Client: My target is the exodeoxyribonuclease 7 small subunit from Planctomycetota: MAAKKQPKPDLSDDPSGLSFEEAMSQLETLIERIESGEVGLEESIAEYERGVKLIQRCKGVLATSEQRVEELSRQLREQDEADA

The starting design is a 94-residue minibinder: MDKKELKKEVDKIAEKFEKDAKEVKKVIKNNPNAVFVLELYVELFETLIDFIFKLLEKGSDESKKFVEKIIKKFKKFKFKFKKWVKKIFKKLKK

Modelled complex:
């Protein structure tokens, strides 16, 4: 085995790389798992904690999108003045 | 759909959700999985609602398109929440 699997890259515990759609999709599945009762209490606690992280990721993505819209608007105004 | 109608639609959803959440919270205190589910719905809905209103205040065409996308997701989770609430109250009525 030329490359070892590293224990640190774990998207299930750290959603920081997820898109808004991916985070929302994982959250939907996670809620259904807790709702079903198929998992024990310890796993439900872990799933809940992951759900909180997924929501925080969604919040971060939405905040970044808001800032990007403002930045693009500013750049377009500055470019218009330079080209005019 | 214009900004005024979008705001009214989201306000109605938020008011209904808050009312349903309060009623469910009263009956699920001894069911930790149900408490986890409710808390996730509450946090998600508050996050989406807050962001929708922030974008609607800006009023740009790009913000409006993004709001409509978020409202679509919001409605999907609202439907799932209503189904879950019905299931909770159905189990309590025997």
């Amino acid at each position: 085995m030329a490359a070892k699997k590293q224990p640190k890259p774990d998207l299930s515990d750290d959603p920081s790389g997820l898109s808004f759609e991916e985070a929302m999709s994982q959250l939907e599945t996670l809620i259904e798992r807790i709702e079903s009762g198929e998992v024990g209490l310890e796993e439900s606690i872990a799933e809940y904690e992951r759900g909180v992280k997924l929501i925080q990721r969604c919040k971060g993505v939405l905040a970044t999108s808001e800032q990007r819209v403002e930045e693009l608007s500013r750049q377009l105004r500055e470019q218009d003045e330079a080209d005019a | 759909m214009d900004k005024k109608e979008l705001k009214k639609e989201v306000d109605k959803i938020a008011e209904k959700f808050e009312k349903d959440a309060k009623e469910v919270k009263k009956v699920i205190k001894n069911n930790p999985n149900a408490v986890f589910v409710l808390e996730l719905y509450v946090e998600l809905f508050e996050t989406l609602i807050d962001f929708i209103f922030k974008l609607l205040e800006k009023g740009s065409d790009e913000s409006k398109k993004f709001v409509e996308k978020i409202i679509k997701k919001f409605k999907k989770f609202k439907f799932k929440f209503k189904k879950w609430v019905k299931k909770i109250f159905k189990k309590l009525k025997k």

Where does it sit?

Consultant: The binder's second helix lies along a greasy stretch of the target that includes M24, L27, I31, I34, Y48 and I55. Its third helix adds aromatic contacts and pairs lysines with target E21, E28 and E32. Every structure and change in binding here is a computed prediction, unconfirmed by measurement.

Client: True or false: relative to the starting binder, F36->I with F51->V would favor binding.

Consultant: False; predicted binding falls sharply. Binder I36 keeps the ring's contacts with target S44, I45 and Y48 and adds I34, while V51 holds target L62 but loses E66. Both swap a broad ring for a smaller branched side chain, which may fit less well.

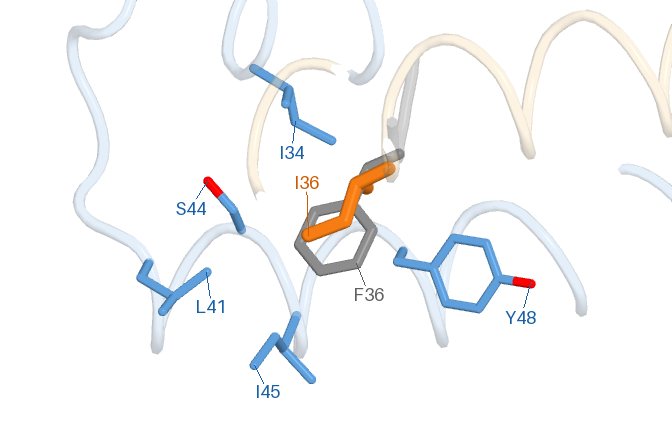
F36->I beside target I34, S44, I45 and Y48, with the old side chain gray, the new one orange and target residues blue. In every panel, a dashed line is a polar contact in that particular model; the text follows the consensus of the predictions, so the two can differ.

Client: Classify F36->I alone as affinity-enhancing, affinity-reducing or neutral.

Consultant: Affinity-reducing in the prediction, though less so than the pair, suggesting F51->V adds its own cost. Isoleucine again gains target I34, but binder L40 and E43 lose target V52 and I55. Branching near the backbone may shift how the helix sits.

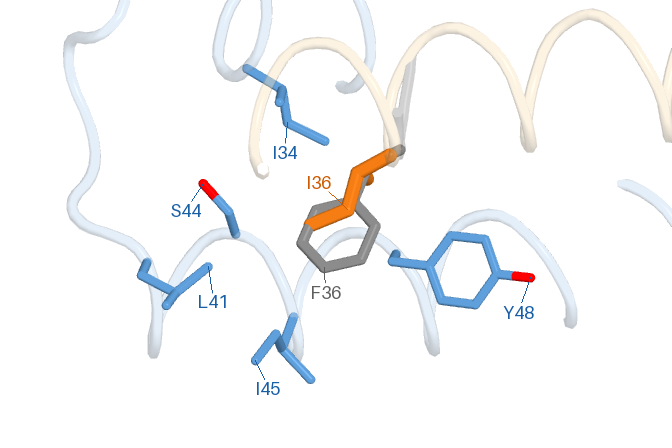
F36->I with target I34, S44, I45 and Y48.

Client: Tell me if L55->M compromises binding.

Consultant: It doesn't; predicted binding strengthens, and this mutant becomes the running best. The leucine, on the binder's second helix, only grazes target E66. Methionine rests against both E66 and V69, probably because its longer, flexible chain can span the gap.

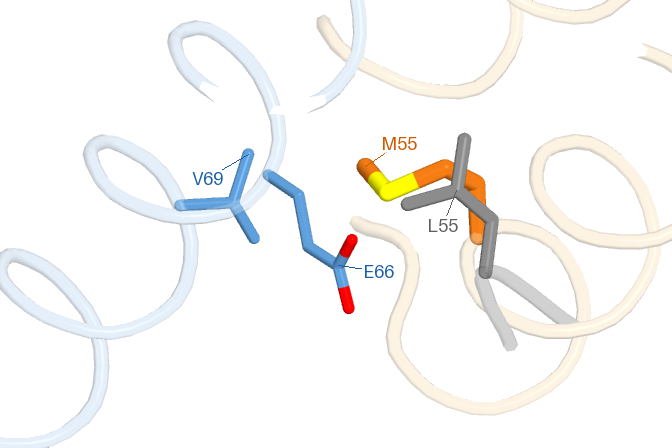
L55->M with target E66 and V69.

Client: Is K73->Y, on the third helix, worth pursuing?

Consultant: Not for binding, which is predicted to stay about level. The binder trades a salt bridge to target E21 for ring contacts with F20, E21 and M24, apparently an even exchange. K73 stays.

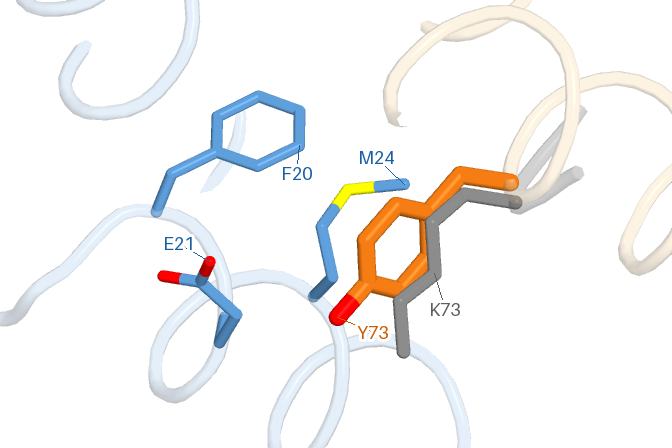
K73->Y with target F20, E21 and M24.

Client: Does F51->K with F77->R weaken binding?

Consultant: Yes, the prediction is far worse, with no reliable placement of the binder. Its F51 covers target L62, and its F77 covers M24 and E28. Putting charges against those greasy residues is probably costly, though I can't divide the blame.

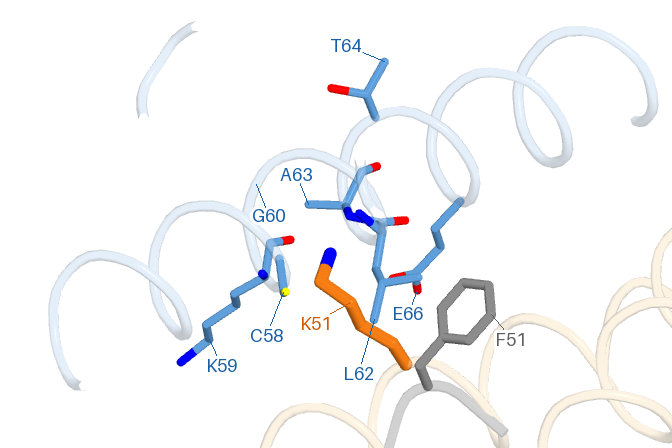
F51->K, laid onto the earlier pose, near target C58, K59, L62 and E66.

Client: True or false: relative to the running best, E39->F with L40->V would favor binding.

Consultant: False; computed binding drops steeply and the binder docks differently. Position 39 gives up its hydrogen bond to target Y48 and finds no stable partner. Position 40 leaves target I31, Y48, G51 and V52 for M24, L27 and I55. Valine may be too short for the original pocket, but neither substitution is isolated.

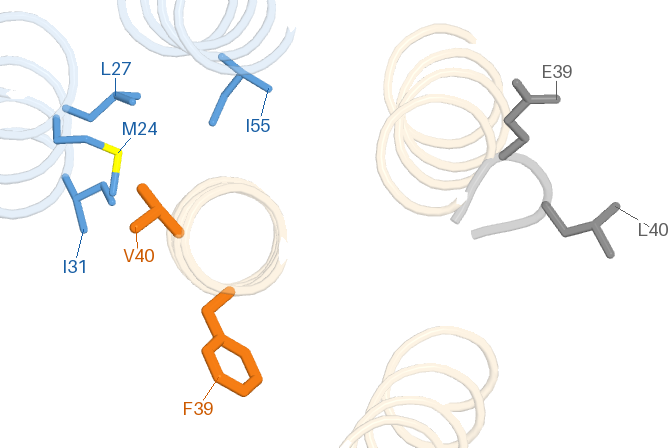
L40->V and E39->F, with the old binder laid onto the new pose, near target M24, L27, I31 and I55.

Client: How would you classify E39->R with F51->L?

Consultant: As strongly affinity-reducing, by prediction. Binder R39 still touches target Y48 but lacks the hydrogen bond. L51 keeps target L62 and adds C58, while binder L40, L44 and M55 each lose a partner. The helix may be seated less well, through either substitution.

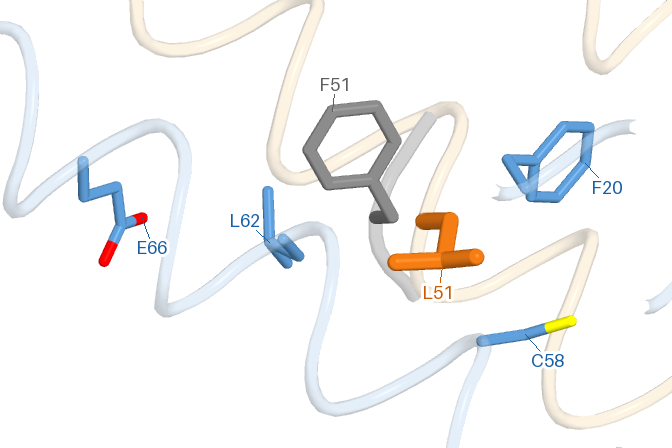
F51->L with target F20, C58, L62 and E66.

Client: Tell me whether I70->K compromises binding.

Consultant: Yes, predicted binding is severely compromised, and no dependable pose emerges. Binder I70, on the third helix, nestles against target F20 and L62. Lysine would probably bury a charge there with nothing to offset it.

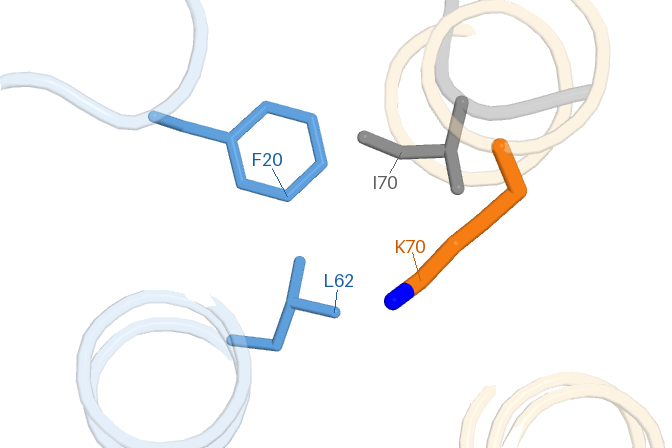
I70->K, laid onto the earlier pose, with target F20 and L62.

Client: Is the F77->M mutant worth pursuing?

Consultant: Not for binding; the prediction hardly moves, so it isn't kept. Methionine meets target M24 and E28 just as phenylalanine does, suggesting a sizeable nonpolar chain can stand in for the ring.

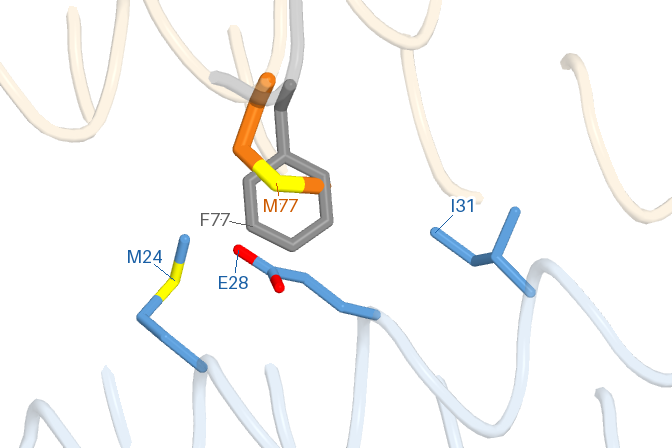
F77->M with target M24, E28 and I31.

Client: Does K80->Y weaken binding?

Consultant: No, predicted binding looks unaffected. This third-helix lysine's salt bridges to target E28 and E32 give way to a hydrogen bond and packing with E28, which seem to serve as well. The running best stands.

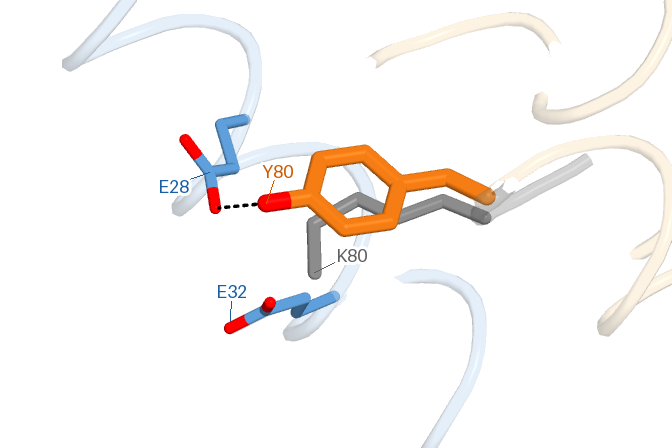
K80->Y with target E28 and E32.

Client: True or false: E43->I with K73->A would favor binding over the running best.

Consultant: False; binding is expected to be much the same, and neither is kept. Binder I43 leans on target I55 as the glutamate does. A73 loses the bridge to target E21 and touches F20, hinting again that this charge pair is dispensable.

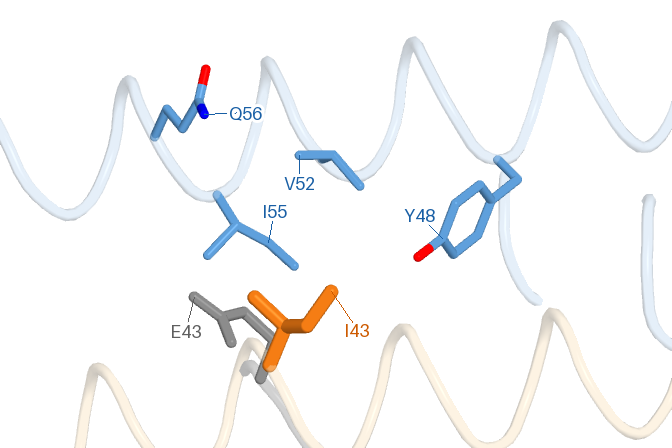
E43->I with target Y48, V52, I55 and Q56.

Client: Classify M55->H.

Consultant: Affinity-reducing, as modelled. The binder adopts another pose, in which position 55 meets target L41 instead of E66 and V69. A rigid, polar ring probably can't reproduce methionine's fit.

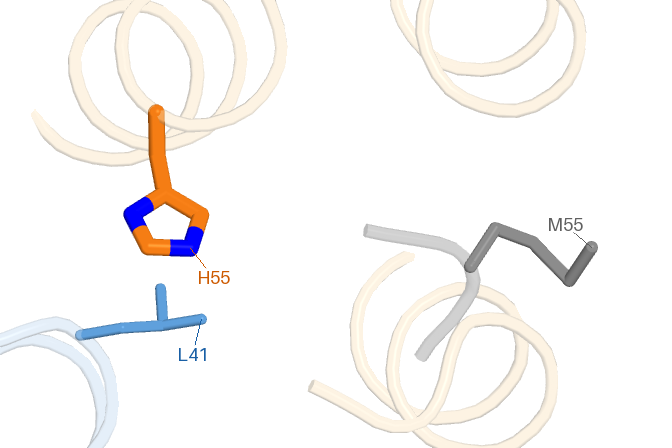
M55->H, with the old binder laid onto the new pose, beside target L41.

Client: Tell me if N33->K with F36->M compromises binding.

Consultant: No, predicted binding is intact, though without a gain to carry forward. Binder K33 trades hydrogen bonds to target S44 and the I34 backbone for one to the V39 backbone, and lies along G40 and L41. M36 keeps target S44, I45 and Y48, perhaps flexing where isoleucine cannot.

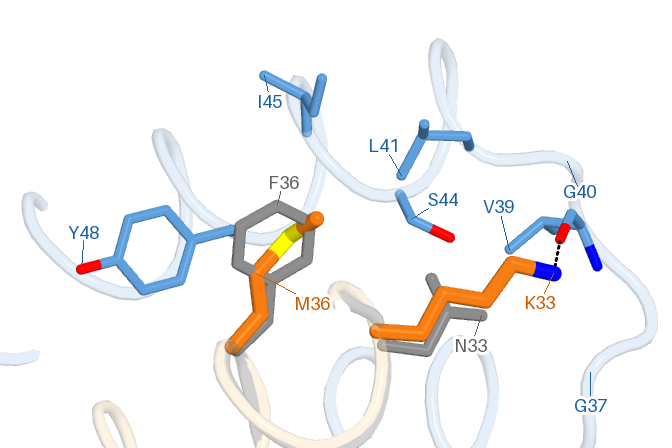
N33->K and F36->M with target V39, G40, L41, S44, I45 and Y48.

Client: Is P32->K with M55->R worth pursuing?

Consultant: No, it is predicted to bind far worse, with no trustworthy pose. Binder P32 sits against target L41, and M55 against E66 and V69. Arginine might seem a match for E66, but both substitutions put charge where nonpolar packing was, and either could be responsible.

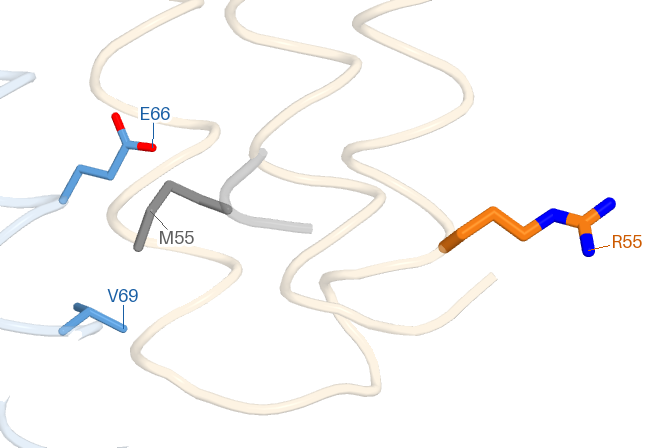
M55->R, laid onto the earlier pose, with target E66 and V69.

Client: Does F66->L with F77->W weaken binding?

Consultant: No, predicted binding strengthens, and both join M55 in the running best. On the binder's third helix, L66 keeps target S65 but releases L62. W77 extends beyond target M24 and E28 to L27 and I31, and binder E62 gains a hydrogen bond to target S73. Tryptophan's wider coverage is a plausible cause, but neither substitution appears alone.

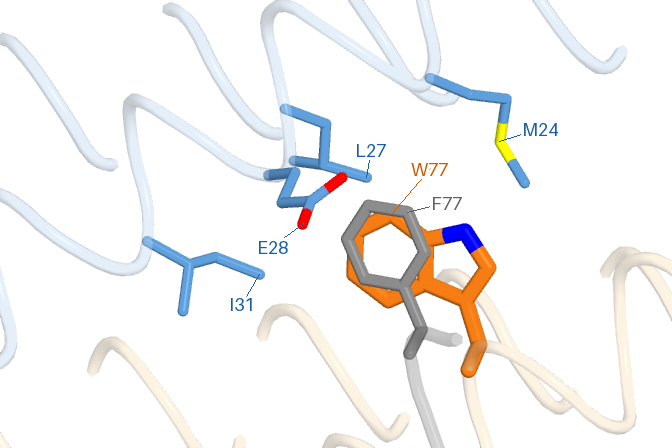
F77->W with target M24, L27, E28 and I31.

Client: True or false: N33->K by itself would favor binding relative to that running best.

Consultant: False; computed binding is essentially unchanged, so N33 stays. Lysine again reaches the backbone of target V39 in the loop, which seems to compensate for asparagine's two lost hydrogen bonds.

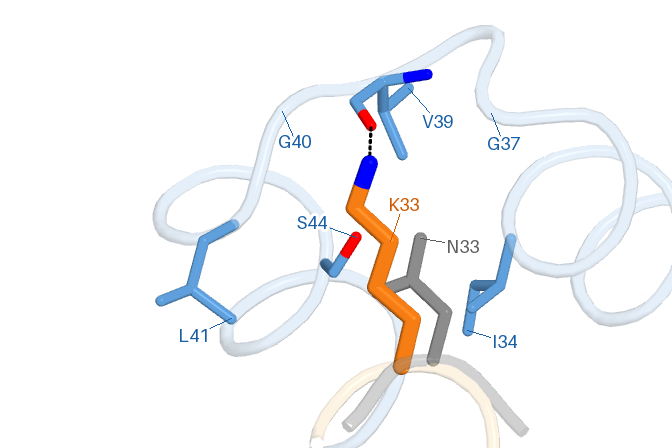
N33->K with target I34, V39, G40 and S44.

Client: How do you classify V37->I?

Consultant: Neutral in the prediction, and not kept. On the binder's second helix, both side chains touch target I31, I34 and E35, so the extra carbon apparently adds little.

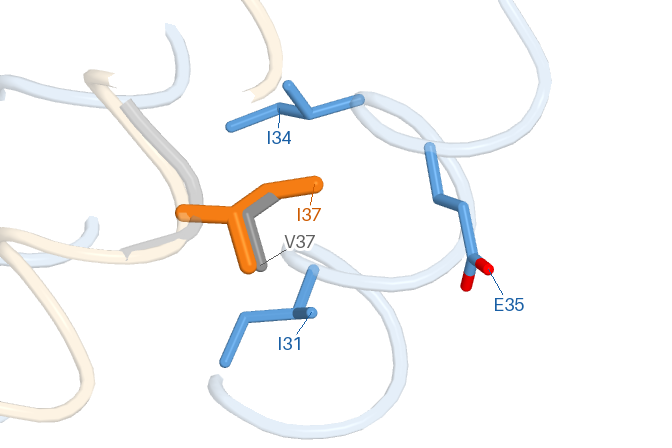
V37->I with target I31, I34 and E35.

Client: Tell me if K73->Y compromises binding in this background.

Consultant: No, predicted binding holds about steady, and the lysine remains. Tyrosine keeps the contact with target F20 and replaces the salt bridge to E21 with a hydrogen bond, seemingly a comparable interaction.

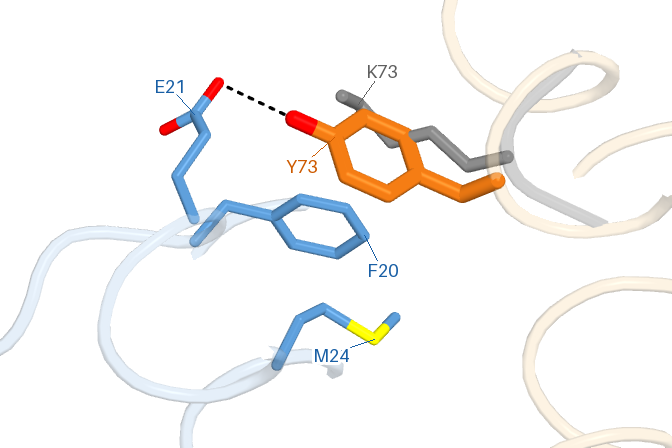
K73->Y with target F20, E21 and M24.

Client: Which design is best overall?

Consultant: The one carrying L55->M, F66->L and F77->W. It is predicted to bind far better than the start, with a confidently modelled interface. Its sequence is: MDKKELKKEVDKIAEKFEKDAKEVKKVIKNNPNAVFVLELYVELFETLIDFIFKMLEKGSDESKKLVEKIIKKFKKWKFKFKKWVKKIFKKLKK

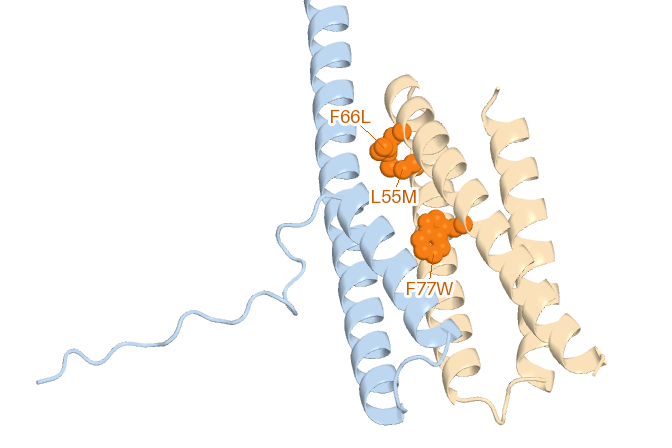
The final complex, with the target pale blue, the binder pale orange and the side chains that differ from the start as orange spheres.

Client: So what does this target want from a binder?

Consultant: The predictions favor broad nonpolar coverage. On the binder, that means isoleucine at 70 against target F20 and L62, methionine at 55 reaching E66 and V69, and phenylalanine, or possibly methionine, at 36 against I45 and Y48. They also favor W77 across target M24, L27 and I31, in company with L66. Binder F51 on target L62, and E39 and L40 around target Y48, look worth keeping, though that evidence comes from paired substitutions.

Binder positions 33, 37, 43, 73 and 80 tolerate the alternatives tried, and the salt bridges from 73 and 80 appear replaceable. The predictions disfavor isoleucine at 36, histidine at 55 and, most strongly, charge on the greasy face, clearly at 70 and possibly at 32, 51, 55 and 77.